# Nanobody substitutions against a stress-response A/B barrel protein

The target was a stress-response A/B barrel domain-containing protein from Sordariomycetes.

Target sequence: MATRIHRVTLFKIPKPEDQTKLIEQYKVLLATNSKDGKPYILSLTAGIAEQDQRSQGFTVVSKTEFASIDDMRYFDDECKAHQDVKAFVSKSLTVEGVMTVYFTPGVSGGASP

Starting nanobody, numbered sequentially along the chain: QVQLVESGGGLVQPGGRLRLSCAASGFGSSLGIIQWYRQSPGTERELVAAIKWTEDDTDYGDSVKGRFTISRDNAKTTVYLEMNSLKPEDTATYYCSAIKDWQLYWGRGTQVTVSS

Folding the sequences together gives this model.
Amino acid sequence: MATRIHRVTLFKIPKPEDQTKLIEQYKVLLATNSKDGKPYILSLTAGIAEQDQRSQGFTVVSKTEFASIDDMRYFDDECKAHQDVKAFVSKSLTVEGVMTVYFTPGVSGGASP
Amino acid sequence: QVQLVESGGGLVQPGGRLRLSCAASGFGSSLGIIQWYRQSPGTERELVAAIKWTEDDTDYGDSVKGRFTISRDNAKTTVYLEMNSLKPEDTATYYCSAIKDWQLYWGRGTQVTVSS
């Protein structure tokens, strides 16, 4: 199996209405992402964090997966659908913090469905 | 280079007023919401006010509603915080911030001290 690049972004977005607006933007990203005329994001999951004292103020998470580092760099730098999400966040949402990490899994697996 | 520069802080008596400025540069057409935060020693920072650059939408922290007003001057690329009826509890370093390209930018801060 080809190893995917995994990418996680966590947001400190204190207002619940802003959290919902960001989720709506991720739905648009899922529907419209394109590289060379084709969808290229292999997996996109985004959600509002449940209440948990360990969350340290982080309220929204997104996780994306790509076939290669080149696809992730395209996502970061060139993808219009992703640029639209970035612009929306910077112009419309109150954000207290943002953290992004990416990785190749050191372990992968799980119980069979 | 993206830069946020606060000014206008100082020493003022209780009941007084101050006007803080946040001059933004290097954001180009990406400038969106600008936020004011404050922090006193030994406390967590707190949201004071926010204004959208392209809309007249504003937001205020509960402790300052009715006393502080945020506004903007597009020609100068500057956001203002008009602070009235100042209290000793308003003593803090005031920072402006904005987000660009998933990075949160901060100014160096300006000190406001409310004391006799």

All structures and binding effects here were predicted from modelled interfaces, and none was measured.

## Trial 1: Ser29Asn/Leu104Lys

The binder's Ser29, in CDR1, grazed target Lys91, while Leu104, in CDR3, packed against target Glu96. The predicted effect of Ser29Asn/Leu104Lys was unfavorable for binding, and the starting design remained the running best. No reliable pose emerged. Lysine might have paired with Glu96 but may have packed less well than leucine; neither substitution was tested alone.

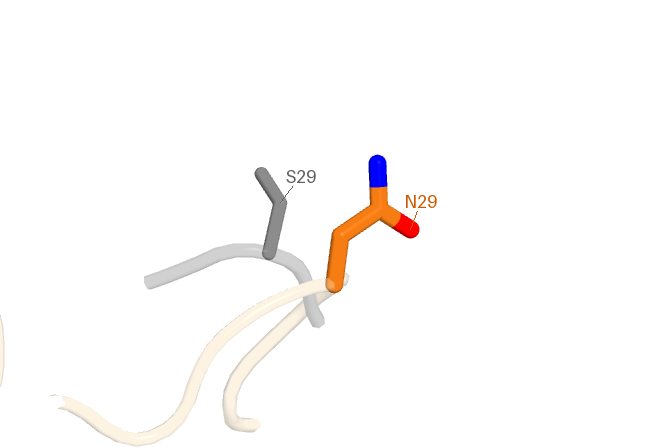
Ser29Asn overlaid on the earlier pose, with the old side chain gray, the new one orange and no target residue (blue in these close-ups) near enough to draw. The close-ups each come from a single predicted structure, whose polar contacts are dashed; the description keeps to bonds found in a majority of the models.

## Trial 2: Ser30Asn/Ile99Lys

Ser30 in CDR1 brushed target Ser90, and Ile99 in CDR3 lay against target Val89, Ser90 and Val95. With Ser30Asn/Ile99Lys, the binder likely ranked below the running best, and the pair was dropped. The complex could not be modelled confidently. Burying a charge between valines was a plausible cost, though Asn30 may have contributed.

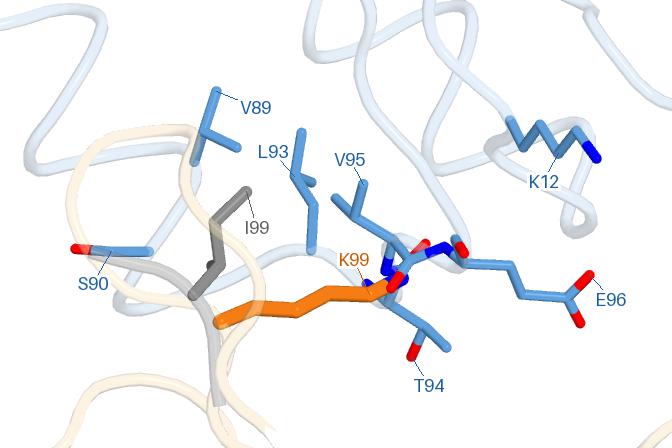
Ile99Lys overlaid on the earlier pose, with target residues including Val89, Ser90 and Val95.

## Trial 3: Asp59Glu

Asp59 in CDR2 formed a salt bridge with target Lys15. With Asp59Glu in place, predicted binding was about the same as for the running best, so aspartate stayed. Glu59 kept the bridge and also packed against Lys15, while binder Ser30 gained a backbone hydrogen bond to target Ser90. The charge apparently mattered more than the side chain's length.

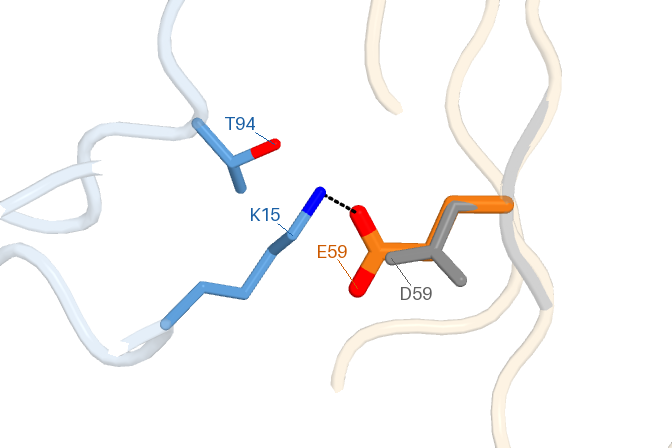
Asp59Glu with target Lys15 and Thr94.

## Trial 4: Gly32Gln/Asp59His

Gly32 in CDR1 made glancing contact with target Ser90 and Lys91, and Asp59 paired with target Lys15. Computed affinity after Gly32Gln/Asp59His stood below that of the running best, which was retained. The variant had no dependable pose. Histidine removed the negative charge facing Lys15, and glutamine may have crowded the loop; either could have been responsible.

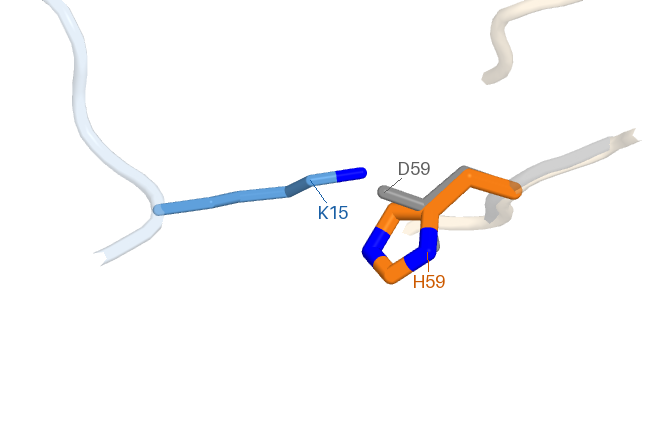
Asp59His overlaid on the earlier pose, with target Lys15.

## Trial 5: Leu31Ile

Leu31 in CDR1 only skimmed target Lys91. Leu31Ile was predicted to help binding and became the running best. Ile31 sat just as lightly against Lys91, although binder Leu104 now also packed on target Gly97. The local contacts did not explain the gain.

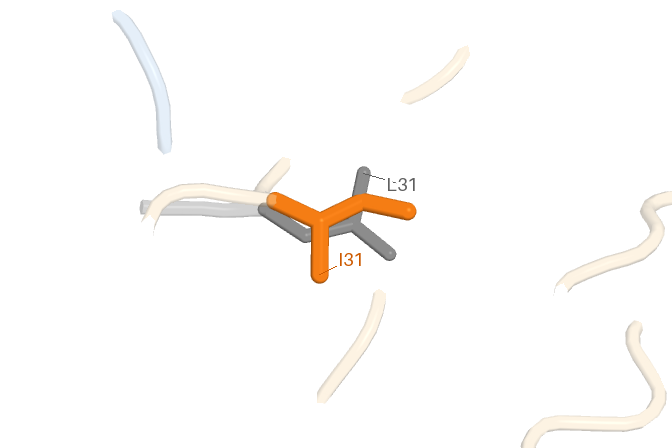
Leu31Ile, with no target residue close enough to draw.

## Trial 6: Lys52Gln

Lys52 in CDR2 rested against target Ser92. With Lys52Gln, the running best was expected to remain by far the better binder, and lysine was kept. No convincing pose was found. Glutamine is shorter and uncharged, but the modest Ser92 contact hardly accounted for so large a loss.

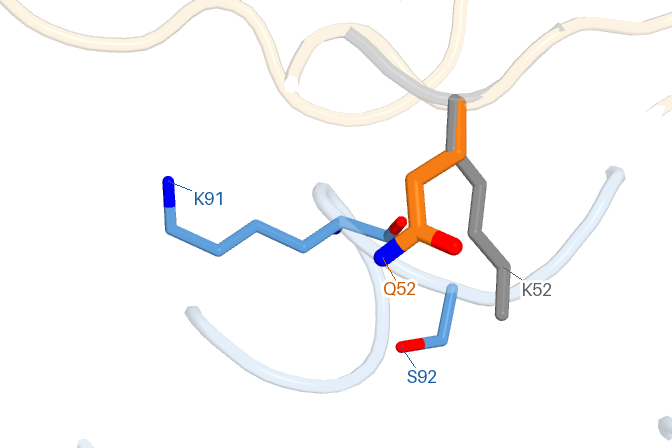
Lys52Gln overlaid on the earlier pose, with target Lys91 and Ser92.

## Trial 7: Asp101Lys

Asp101 in CDR3 made a salt bridge with Lys86 on the target's helix. Asp101Lys was computed to be strongly unfavorable for binding and was discarded. The binder's placement became uncertain, probably because the charge reversal turned an attraction to Lys86 into a repulsion.

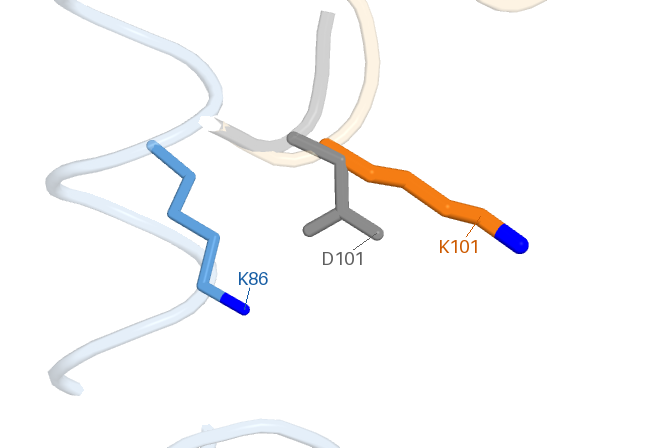
Asp101Lys with target Lys86.

## Trial 8: Leu104Ile

Leu104 lay along target Val95, Glu96 and Gly97. With Leu104Ile, the binder likely ranked above the running best, and it took over that role. Ile104 kept those contacts and reached target Val98. Framework Arg45 gained a salt bridge with target Glu96, while binder Trp102 lost its packing on target His82. A β-branched side chain may have fitted this strand more snugly.

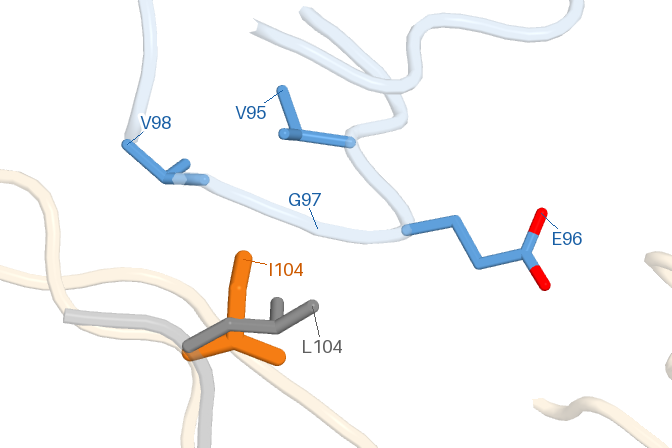
Leu104Ile with target Val95, Glu96, Gly97 and Val98.

## Trial 9: Asp59Lys

Asp59 still bridged to target Lys15. With Asp59Lys in place, modelled binding was much weaker than for the running best, and the substitution was rejected. Lys59 found a salt bridge with target Asp18 but also lay against Lys15. Binder Arg45 and Trp106 lost their contacts with target Glu96, though Trp102 regained its packing on His82. The new bridge seemingly could not repay placing like charges together.

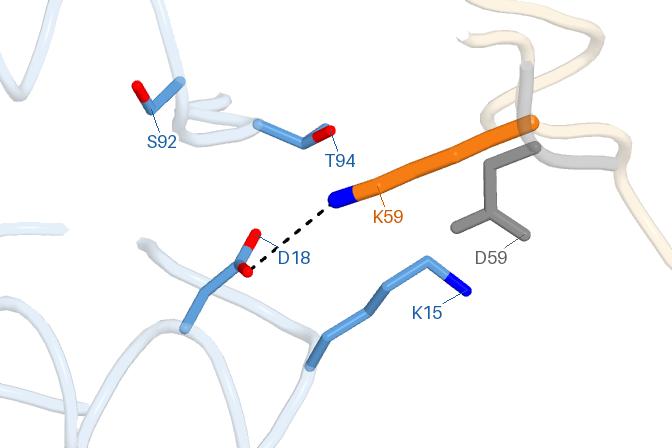
Asp59Lys with target Lys15, Asp18, Ser92 and Thr94.

## Trial 10: Ile99Tyr

Ile99 packed on target Val89, Ser90 and Val95. Predicted affinity after Ile99Tyr fell below that of the running best, so isoleucine stayed. Tyr99 held the same contacts and added target Val98, and binder Trp102 packed on target His82 again, but binder Arg45 came near the like-charged target Lys12. The ring may have been too bulky, shifting the interface despite touching more of it.

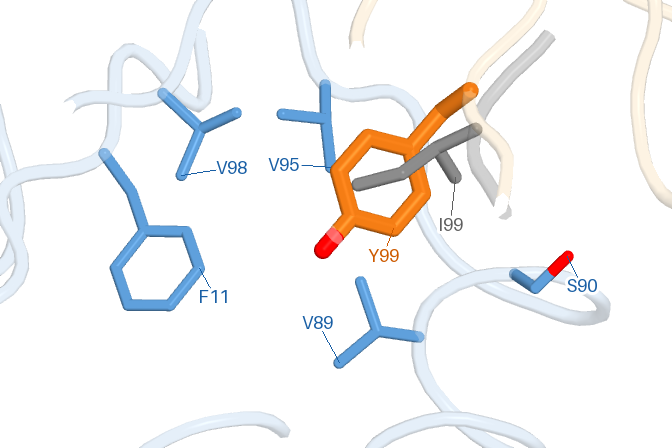
Ile99Tyr with target Phe11, Val89, Ser90, Val95 and Val98.

## Trial 11: Ile33Leu/Trp102Met

Ile33 in CDR1 shared a backbone hydrogen bond with target Ser90 and packed on Lys91 and Leu93. Trp102 in CDR3 covered target Phe11, Val85, Lys86 and Val89 and hydrogen-bonded to His82. Ile33Leu/Trp102Met was predicted to help binding and was carried forward as the running best.

Leu33 kept the backbone bond and now packed on target Ser92, Leu93 and Thr94. Met102 covered the same patch as tryptophan without the hydrogen bond. The binder also gave up the bridge from Arg45 to Glu96 and the packing of Ile99 on Val89 and Ile104 on Val95. Better-fitting nonpolar side chains may have outweighed these losses, but the credit could not be divided.

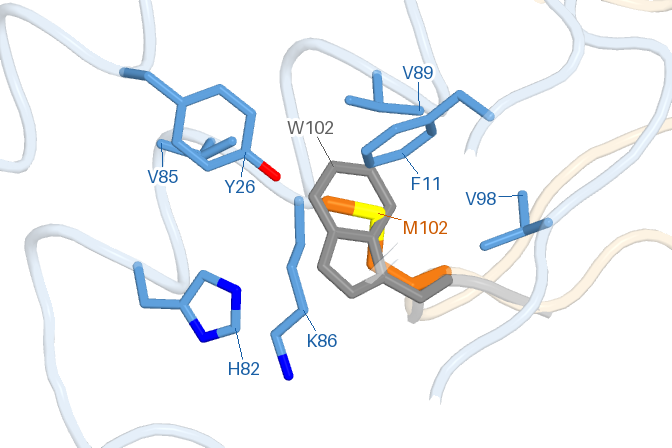
Trp102Met with target residues including Phe11, His82, Val85, Lys86 and Val89.

## Trial 12: Gly32Leu/Lys52Ile

Gly32 lay at the fringe of target Ser90 and Lys91, and Lys52 leaned on target Ser92. Against Gly32Leu/Lys52Ile, the running best was expected to be much the better binder, and it stood. No trustworthy pose resulted. Replacing Lys52 alone had already been costly, so a crowded position 32 was possible but not established.

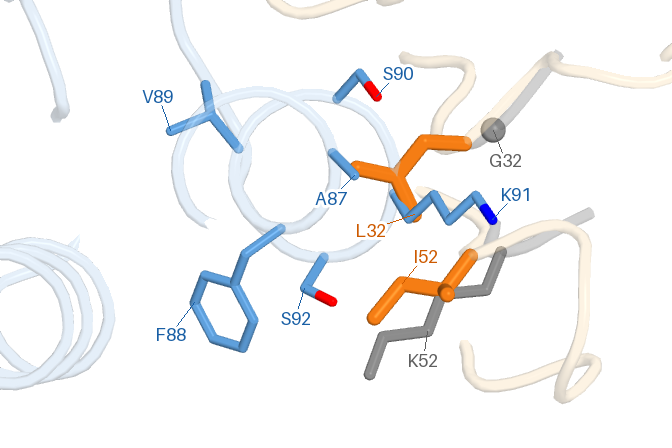
Gly32Leu/Lys52Ile overlaid on the earlier pose, with target residues from Ala87 to Ser92.

## Trial 13: Leu33Ile/Lys52Thr

Leu33 bonded to the backbone of target Ser90 and packed on Ser92, Leu93 and Thr94, while Lys52 also contacted Ser92. The modelled effect of Leu33Ile/Lys52Thr was unfavorable for binding, and neither was adopted. Ile33 kept the backbone bond and returned to target Lys91 and Leu93, and the short Thr52 merely grazed Lys91. Both thus let go of Ser92, which may explain the decline.

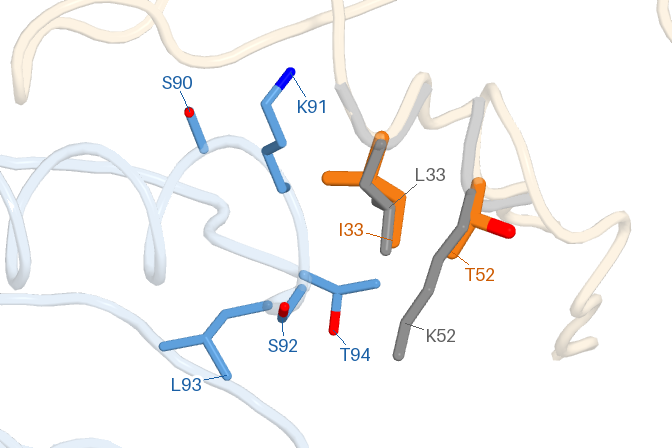
Leu33Ile/Lys52Thr with target Ser90, Lys91, Ser92, Leu93 and Thr94.

## Trial 14: Asp101Leu

Asp101 remained paired with target Lys86. With Asp101Leu, the binder likely ranked below the running best, so aspartate was retained. Leu101 made no consistent target contact, and neighboring Met102 lost its packing on target Val85. Together with the larger penalty for lysine, this suggested that the salt bridge itself was valuable.

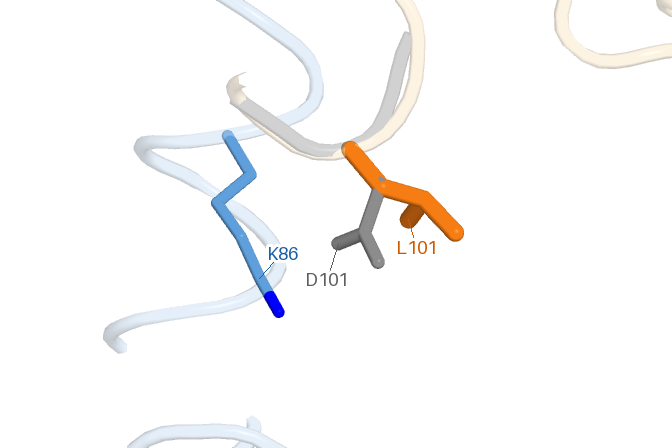
Asp101Leu with target Lys86.

## Trial 15: Lys52Arg

Lys52 packed against target Ser92. With Lys52Arg in place, computed binding was weaker than for the running best, which stayed unchanged. Arg52 kept that packing and hydrogen-bonded to target Ser92 and the Lys91 backbone. However, it sat near target Lys21, and binder Leu33 lost its packing on target Leu93 and Thr94. Those costs probably exceeded the gains, and positive charge alone was apparently not enough here.

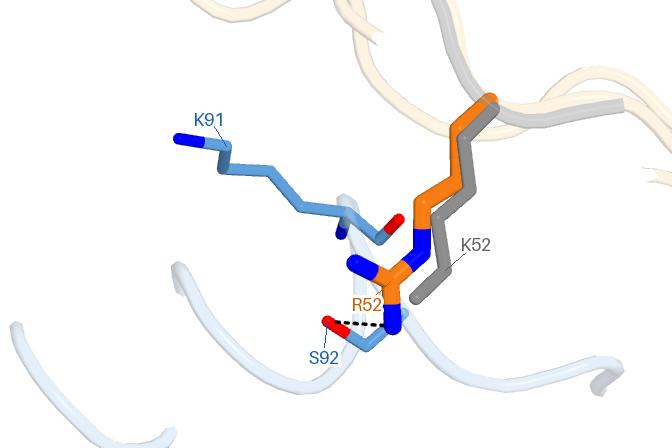
Lys52Arg with target Lys91 and Ser92.

## Trial 16: Leu33Phe

Leu33 lay against target Ser92, Leu93 and Thr94, its backbone bonded to Ser90. Leu33Phe was predicted to hurt binding severely and was set aside. The variant could not be placed with confidence. A rigid ring was probably too large where the two backbones approached so closely.

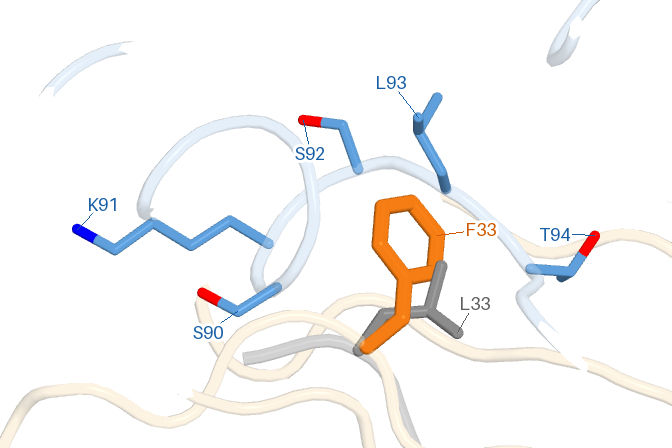
Leu33Phe overlaid on the earlier pose, with target residues Ser90 to Thr94.

## Trial 17: Ile104Val

Ile104 by now packed only on target Glu96 and Gly97. Ile104Val was expected to outperform the running best as a binder and replaced it. Val104 kept both contacts and recovered target Val95. The smaller, still β-branched side chain may have let CDR3 settle closer to the strand.

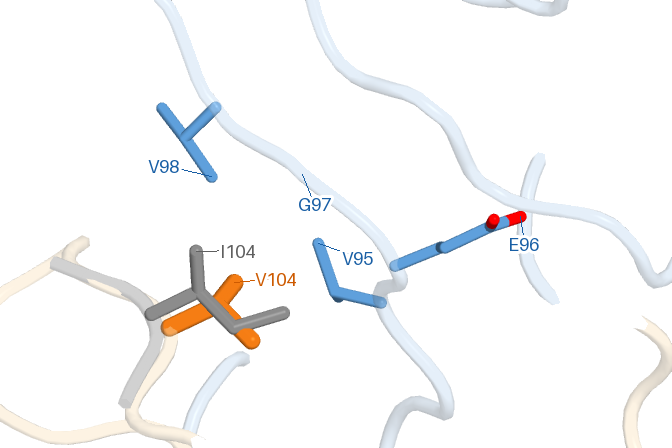
Ile104Val with target Val95, Glu96, Gly97 and Val98.

## The overall best design

The best design carried Leu31Ile/Ile33Leu/Trp102Met/Leu104Val relative to the start. It was predicted to bind far better, with a confidently modelled interface.

Final sequence: QVQLVESGGGLVQPGGRLRLSCAASGFGSSIGLIQWYRQSPGTERELVAAIKWTEDDTDYGDSVKGRFTISRDNAKTTVYLEMNSLKPEDTATYYCSAIKDMQVYWGRGTQVTVSS

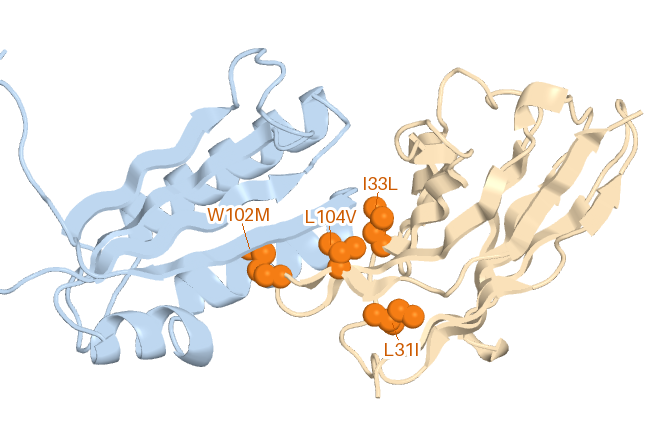
The whole final complex, with the target pale blue, the binder pale orange and the side chains that differ from the start as orange spheres.

## What this target wanted from a binder

The predictions favored moderately sized nonpolar side chains along the target's helix, loop and strand from Val85 to Gly97. Binder Leu33 packed on Ser92 to Thr94 beside its backbone bond to Ser90, Ile99 covered Ser90 and Val95, and Met102 met Phe11, Lys86 and Val89. At 104, facing Val95 to Gly97, a small β-branched residue did best. Isoleucine was preferred to leucine at 31, for no evident reason.

They also favored acidic residues opposite the target's lysines: aspartate or glutamate at 59 for Lys15, and aspartate at 101 for Lys86. Lysine at 52, against target Ser92, fared better than every variant that replaced it. Binder Gln35, Tyr37, Arg45, Leu47 and Trp106 supported the interface around target Thr94 to Glu96 but were never varied.

The predictions argued against positive charge at 59 or 101, aromatic rings at 33 or 99 and, more tentatively because these came only in pairs, lysine at 99 or 104 and larger residues at 32. Extra contacts were no guarantee of better predicted binding, as Tyr99 and Arg52 showed.